Mutations in a nanobody against a FAS1-like dehydratase domain-containing protein

Target, a FAS1-like dehydratase domain-containing protein from Propionibacteriales: MPITAEHVGRRYPDTPEYVVSRAKIAEFAAALGDDNPAYAGDHPIAPPTFAAVIAAQAWGALFSDAELGLALNRIIHGEQNFTFHRPLTDGDAVISRLTIEKVRNRGQMDWITVLVDLTVDGQTVCESRSTLMHTREASHD

Starting nanobody, numbered sequentially along the chain: QVQLQESGGGLVQAGGSLRLSCAASGSSLFLNLVGWYRQAPGKQREFVAISFLSETKYAGSVKGRFTISRDNAKNTVYLQMNSLEPEDTAVYYCNVLTPFGSYWGQGTQVTVSA

The predicted pose of the binder on its target:
């Protein structure tokens, strides 16, 4: 069955805890070519897009959901937005949870907003929103 | 654990093209930062290209000639290299950065003859 508006609000299990480390912050900043001093020192913060790397752990459950008919080879990742209540920092123990926030169907195309809620001690630190465009498999009619 | 295997390297004349592939196993490349780096003999490994989210970045020396792309279904990242120059001669490595590790392939040799 293809993904529809009926799946909005579907929520997947929490990820295992991921502890943000100074070493990983530095590695990620270096990979981006970003030498902002905020990413180094005694209490570094993570670059904002590091949230996507953490959130990636939550996506497996979505693509394993047999009811949705989502196929990776028919997905284009579109817009990516982050809403921070505070920066992620060295020592944060993050648990992530994926929710299907919006679905719009039009012809053979599905536009999907996926929310991943990144929490530390039960409090939201960051909301990661990804817009996907999914092309359904061609009709056989 | 992510394992990466590059392929597609070889000998090519200047002005030619090659397409490198990096097949990943053990984890999906989806939403992870993936990149290509290269190392010429006696030099440090240098950045070539990255793909992350909807965005790509290139080293200035390759911009306009090289294109990074992905095939998520095959769990594979590519580097299309056009208008090759002798200075592009190097071992090319793919890299995946995940929350749990930075993973490198074994590399593939690209040699561009004059």
């Amino acid at each position: 069955m293809p993904i529809t508006a009926e799946h909005v609000g579907r929520r997947y299990p929490d990820t295992p805890e991921y502890v943000v480390s100074r070493a990983k912050i530095a590695e990620f900043a270096a990979a981006l070519g970003d030498d902002n001093p905020a990413y180094a020192g005694d209490h570094p913060i993570a670059p904002p897009t590091f949230a996507a790397v953490i959130a990636a752990q939550a996506w497996g459950a979505l693509f394993s959901d047999a009811e949705l008919g989502l196929a990776l080879n028919r997905i284009i990742h579109g817009e990516q937005n982050f809403t921070f209540h505070r920066p992620l920092t060295d020592g944060d123990a993050v648990i992530s949870r994926l929710t299907i926030e919006k679905v719009r169907n039009r012809g053979q195309m599905d536009w999907i907003t996926v929310l991943v809620d990144l929490t530390v001690d039960g409090q939201t630190v960051c909301e990661s929103r990804s817009t996907l465009m999914h092309t359904r498999e061609a009709s056989h009619d | 654990q992510v394992q990466l295997q590059e392929s597609g390297g070889g000998l090519v004349q200047a002005g030619g093209s090659l397409r490198l592939s990096c097949a990943a196993s053990g984890s999906s490349l989806f939403l992870n930062l993936v990149g290509w780096y290269r190392q010429a003999p006696g030099k440090q490994r240098e950045f070539v290209a990255i793909s992350f989210l909807s965005e790509t970045k290139y080293a200035g020396s390759v911009k306009g000639r090289f294109t990074i792309s992905r095939d998520n279904a095959k769990n594979t990242v590519y580097l299309q290299m056009n208008s090759l120059e002798p200075e592009d001669t190097a071992v090319y490595y793919c890299n995946v950065l995940t929350p749990f590790g930075s993973y490198w392939g074994q590399g593939t040799q690209v040699t561009v003859s004059a």

The structures and the effects on binding are all computed predictions, and none has been checked by experiment.

1. What does S54N do in the binder's CDR2? Result: It is predicted to be harmless, with no clear gain. Ser54 only grazes the target's His77 and Gly78, whereas the longer asparagine hydrogen-bonds to the backbone of both and rests against His77. The new bonds may do little more than replace bonds to water. The starting design remains the running best.

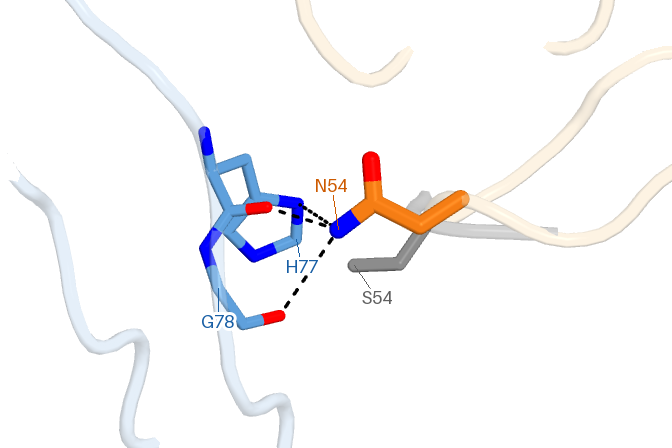
S54N beside target His77 and Gly78, with the old side chain in gray, the new one in orange and the target's residues in blue. Throughout, dashed lines are the polar contacts of just the one model drawn; the text counts only contacts that most of the models share.

2. How does P99Y in CDR3 fare? Result: The mutant is less likely to bind, by the model, and is set aside. Pro99 lies against target Tyr18 and Val53, and its backbone hydrogen-bonds to Tyr18. The mutant cannot be placed reliably on the target, so its contacts are unknown. A large aromatic ring may be a poor fit for this space.

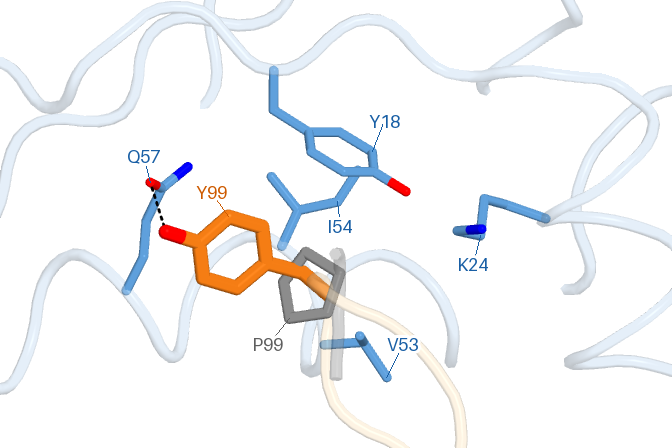
P99Y with target Tyr18, Lys24, Val53, Ile54 and Gln57.

3. What follows from G101D, further along CDR3? Result: The mutation is predicted to be helpful and joins the running best. Glycine and aspartate both make only glancing contact with target Lys24, so the contacts do not explain the gain. Attraction between the new negative charge and the lysine is possible, but no salt bridge is seen.

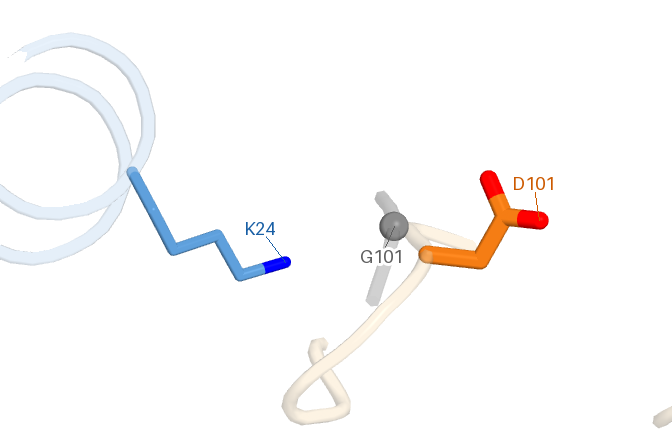
G101D near target Lys24.

4. Does I50V in CDR2 change anything? Result: By the model, binding is about as likely as before. Valine is one carbon smaller than isoleucine, yet both sit against target Leu32, which suggests that this hydrophobic contact does not need the extra carbon. The running best keeps Ile50.

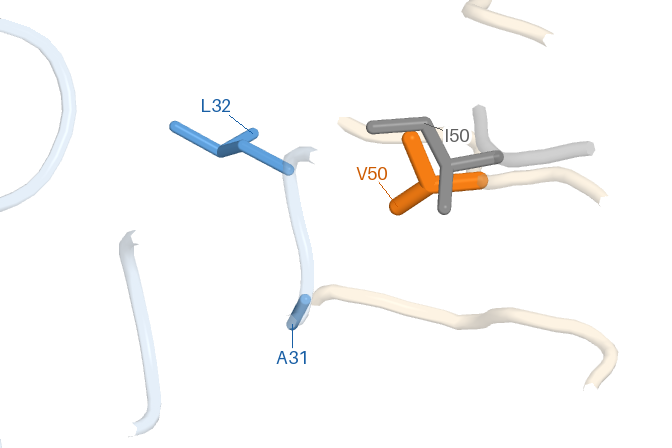
I50V beside target Ala31 and Leu32.

5. What happens with L53W+L97V, in CDR2 and CDR3? Result: The pair is predicted to be harmful and is dropped. Leu53 contacts target Thr49, Ala52, Gln80 and Phe82; tryptophan keeps Ala52 and Gln80 but trades the others for Trp59, His77 and Ser130. Leu97 presses on target Lys24, Glu27 and Phe28, which the shorter valine hardly reaches. Binder Leu31 gains contact with target Ala56. The bulk at 53, the looser fit at 97 or both could be responsible.

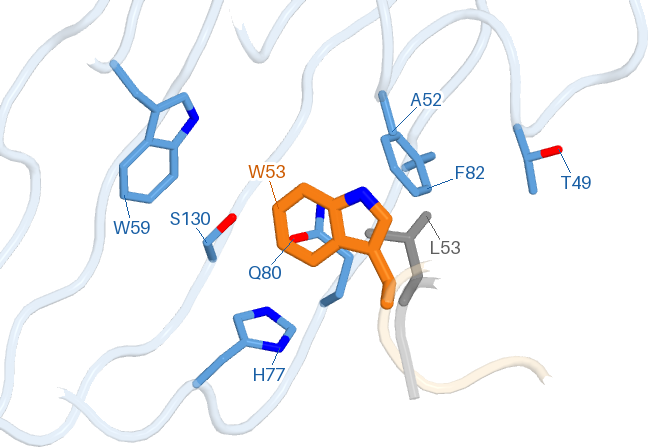
L53W among target Thr49, Ala52, Trp59, His77, Gln80, Phe82 and Ser130.

6. What is the effect of F30Y in CDR1? Result: The change is predicted to be neutral. Phe30 sits against target Trp59, Phe63, Leu72 and Ile75. Tyrosine keeps the first three and exchanges Ile75 for His77, to which it also hydrogen-bonds, while binder Leu31 picks up target Ala56. The ring common to both residues probably matters more to this hydrophobic patch than the hydroxyl does. Phe30 stays.

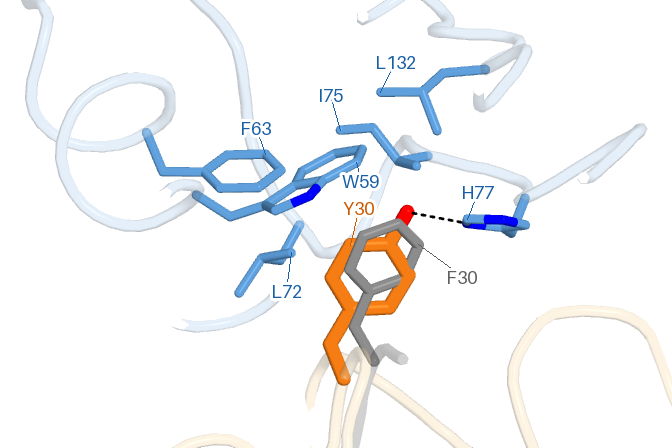
F30Y with target Trp59, Phe63, Leu72, Ile75 and His77.

7. How does P99I in CDR3 compare with the running best? Result: This mutant is more likely to bind, by the model, and is carried forward. Isoleucine preserves the backbone hydrogen bond to target Tyr18 and the contacts with Tyr18 and Val53, and it also reaches Ile54 and Gln57. Its branched hydrophobic side chain seems to fill the space along this helix better than proline. Elsewhere, binder Leu31 gains target Ala56, while binder Phe30 and Phe100 lose their packing against Ile75 and Tyr18, respectively.

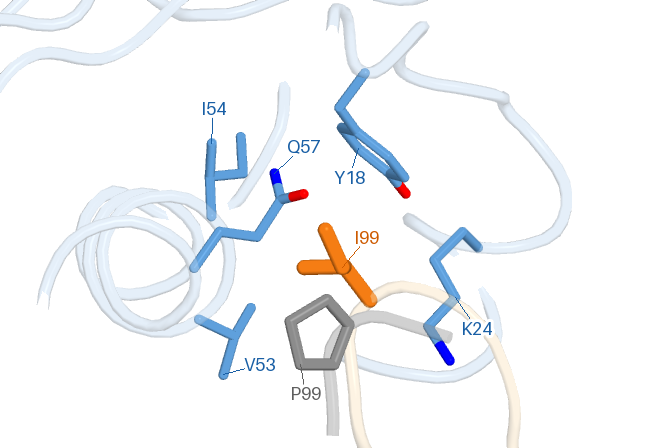
P99I with target Tyr18, Lys24, Val53, Ile54 and Gln57.

8. What does F30V do in CDR1? Result: It is predicted to be harmful, so Phe30 is retained. In the running best, the ring lies against target Trp59 and Phe63, whereas valine contacts only Leu72. Binder Asn72 gains a hydrogen bond to the backbone of target Ile75, and binder Leu53 loses target Ala52. Since tyrosine is tolerated here, the likely cost is the loss of aromatic packing.

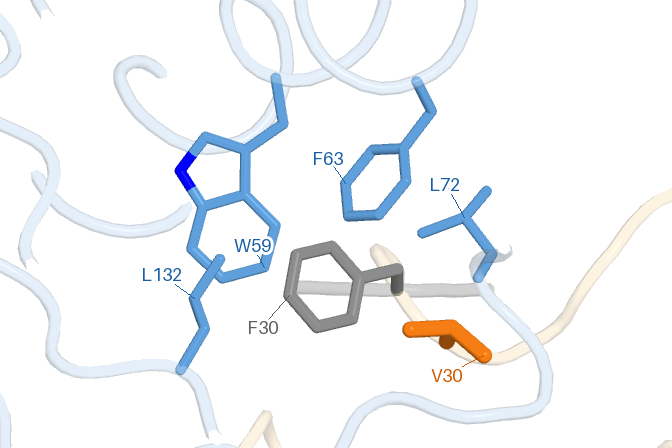
F30V with target Trp59, Phe63, Leu72 and Leu132.

9. And S28D, in the same loop? Result: By the model, the mutant is less likely to bind, and it is not kept. Ser28 has no lasting contact with the target, but aspartate comes up against target Leu72. Holding a charged group beside a hydrophobic side chain may strip water from it without supplying a polar partner.

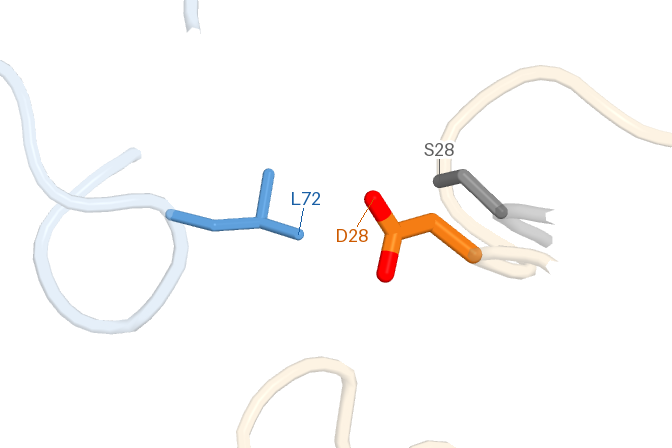
S28D beside target Leu72.

10. What comes of L31I+N32I, two neighbors in CDR1? Result: Together they are predicted to be very harmful. In the running best, Leu31 rests on target Ala56 and Trp59, and Asn32 brushes Val53 and Ala56. The mutant has no dependable modelled position from which to read new contacts. Two adjacent beta-branched residues might distort the loop, but neither mutation can be singled out. Both are discarded.

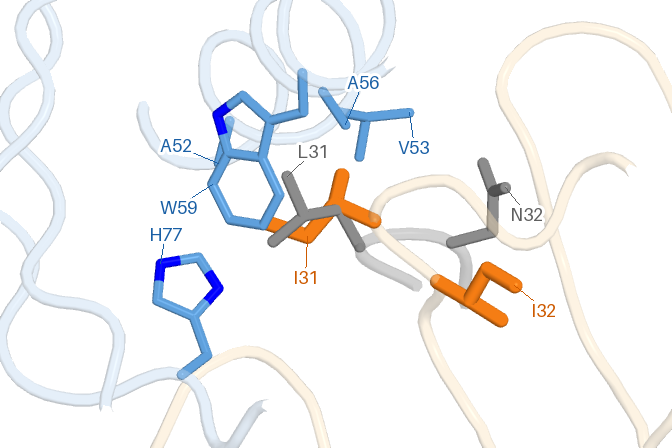
L31I+N32I with target Ala52, Val53, Ala56, Trp59 and His77.

11. How does L97F in CDR3 fare? Result: It is predicted to be harmless, though no improvement. Phenylalanine keeps leucine's contacts with target Glu27 and Phe28 and adds Lys24 and Val53. Binder Phe30 regains target Ile75, and target His77 gains a contact from binder Leu31 and a hydrogen bond from Ser54. However, Leu31 leaves target Ala56, and binder Ile99 loses its backbone bond to Tyr18. The gains and losses may cancel. The running best keeps Leu97.

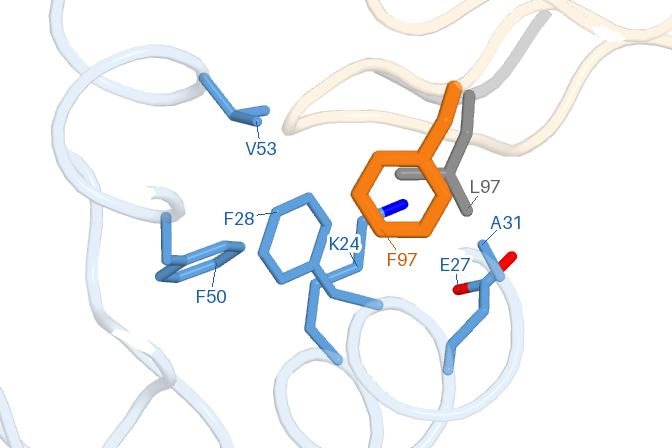
L97F among target Lys24, Glu27, Phe28, Ala31, Phe50 and Val53.

12. What is the effect of F100Y+S102R in CDR3? Result: The double mutant is more likely to bind, by the model, and becomes the running best. Phe100 only skims target Tyr18, Lys24 and Gln57, while tyrosine settles against Tyr18 and hydrogen-bonds to Gln57. Ser102 scarcely meets target Lys24 and Glu27, while the longer arginine lies against Glu27, where opposite charges may help. Both positions make firmer contact, but their separate contributions are unknown.

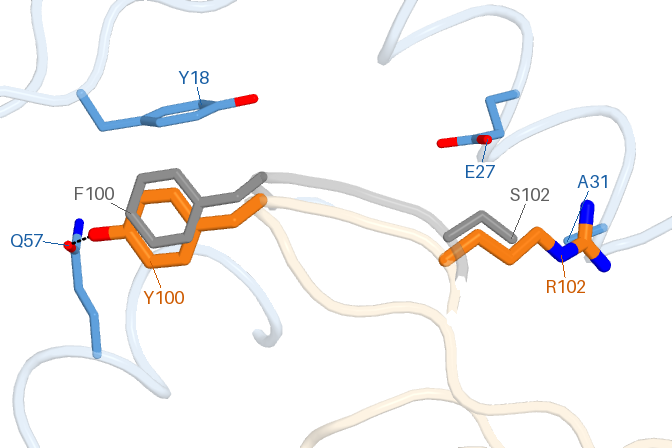
F100Y+S102R with target Tyr18, Glu27, Ala31 and Gln57.

13. What happens with L97K in CDR3? Result: The mutation is predicted to be strongly harmful and is rejected. Leucine's packing against target Glu27 and Phe28 gives way to faint contacts with Ala31 and Val53, and binder Thr98 loses its backbone hydrogen bond to target Lys24. Despite the nearby glutamate, the site appears to need a hydrophobic side chain, which also fits its tolerance of phenylalanine.

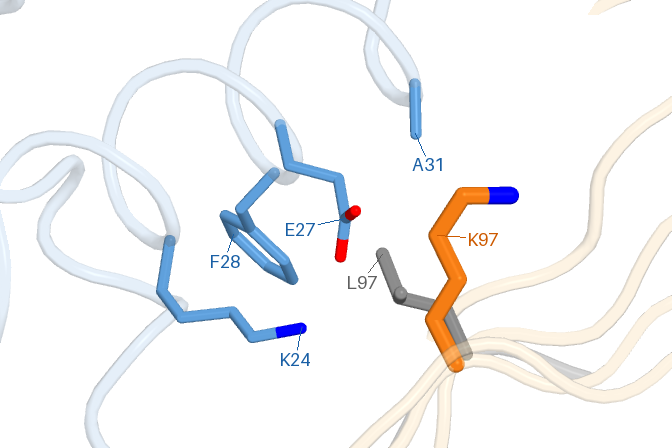
L97K with target Lys24, Glu27, Phe28 and Ala31.

14. What does K57H+I99F do, across CDR2 and CDR3? Result: This mutant is far less likely to bind, by the model, and the running best stands. Binder Lys57 hydrogen-bonds to the backbone of target Leu32 and Gly33. Ile99 contacts target Tyr18, Val53 and Ile54 and makes a backbone bond to Tyr18. No trustworthy arrangement emerges for the mutant. Histidine may be too short to replace lysine's bonds, and phenylalanine may fit poorly at 99.

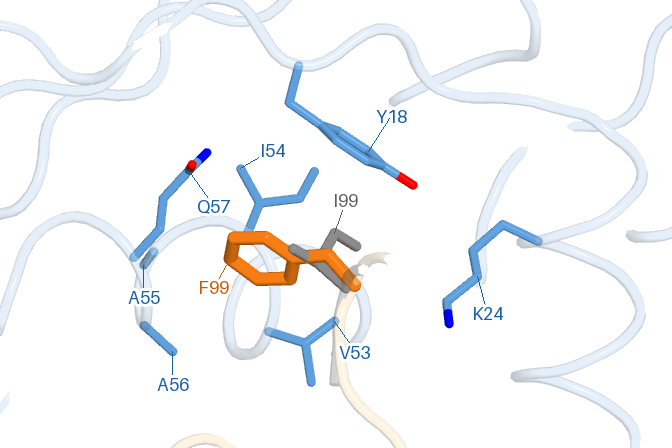
I99F, with the mutant laid onto the earlier design's pose, near target Tyr18, Val53, Ile54 and Gln57.

15. What does I99F do on its own? Result: It is predicted to be harmful, and Ile99 stays. Phenylalanine retains the backbone bond to target Tyr18 and the contacts with Tyr18 and Val53, but meets Gln57 in place of Ile54. Binder Tyr100 loses its hydrogen bond to Gln57, perhaps because the new ring crowds it. The setback is smaller than for K57H+I99F, which suggests that K57H adds harm in that pair.

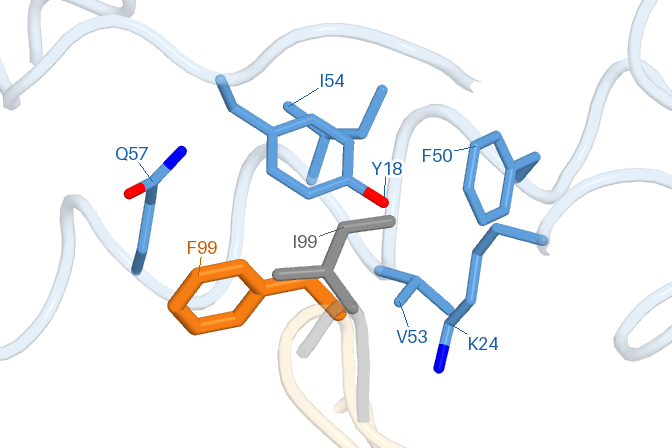
I99F with target Tyr18, Lys24, Phe50, Val53, Ile54 and Gln57.

The overall best design carries P99I+F100Y+G101D+S102R. By the model, it is far more likely to bind than the starting nanobody, and its interface is predicted with moderate confidence.

Final sequence: QVQLQESGGGLVQAGGSLRLSCAASGSSLFLNLVGWYRQAPGKQREFVAISFLSETKYAGSVKGRFTISRDNAKNTVYLQMNSLEPEDTAVYYCNVLTIYDRYWGQGTQVTVSA

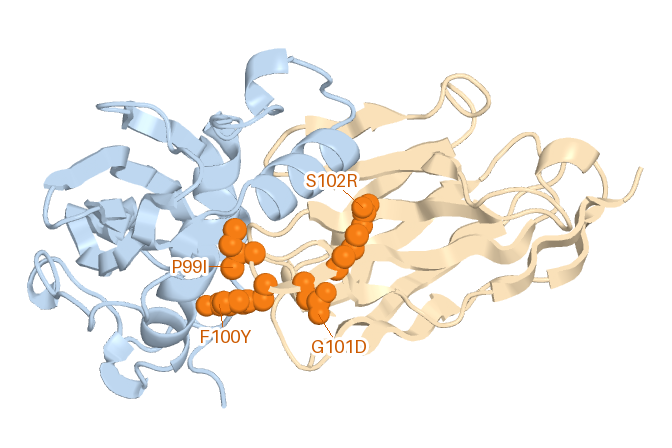
The whole final complex, with the target in pale blue, the binder in pale orange and the side chains that differ from the start as orange spheres.

What does this target want from a binder? The predictions favor a broad hydrophobic contact shared among all three loops. In CDR1, that means an aromatic ring at 30 against target Trp59 and Phe63, with Leu31 on Ala56 and Trp59, and Leu33 on Phe28, Ala31 and Leu32. In CDR2, isoleucine or valine at 50 meets target Leu32, Phe52 spans the helices bearing Phe28 and Val53, and Leu53 reaches Gln80 and Phe82. Binder Leu33 and Phe52 are never varied, so their roles rest on contacts alone. In CDR3, the predictions favor leucine or phenylalanine at 97, against target Phe28, and isoleucine at 99, against Tyr18, Val53 and Ile54.

Around this core, the favored design holds hydrogen bonds from binder Lys57 to the backbone of target Leu32 and Gly33, and between the binder's backbone at 98 and 99 and target Lys24 and Tyr18. Aspartate is preferred to glycine at 101, and Tyr100 and Arg102 are favored as a pair, facing target Gln57 and Glu27.

The predictions argue against an aromatic ring at 99, lysine at 97, valine at 30 and aspartate at 28, and against the combinations L53W+L97V, L31I+N32I and K57H+I99F. An added hydrogen bond, as with Asn54 or Tyr30 on the binder, does not by itself ensure better predicted binding.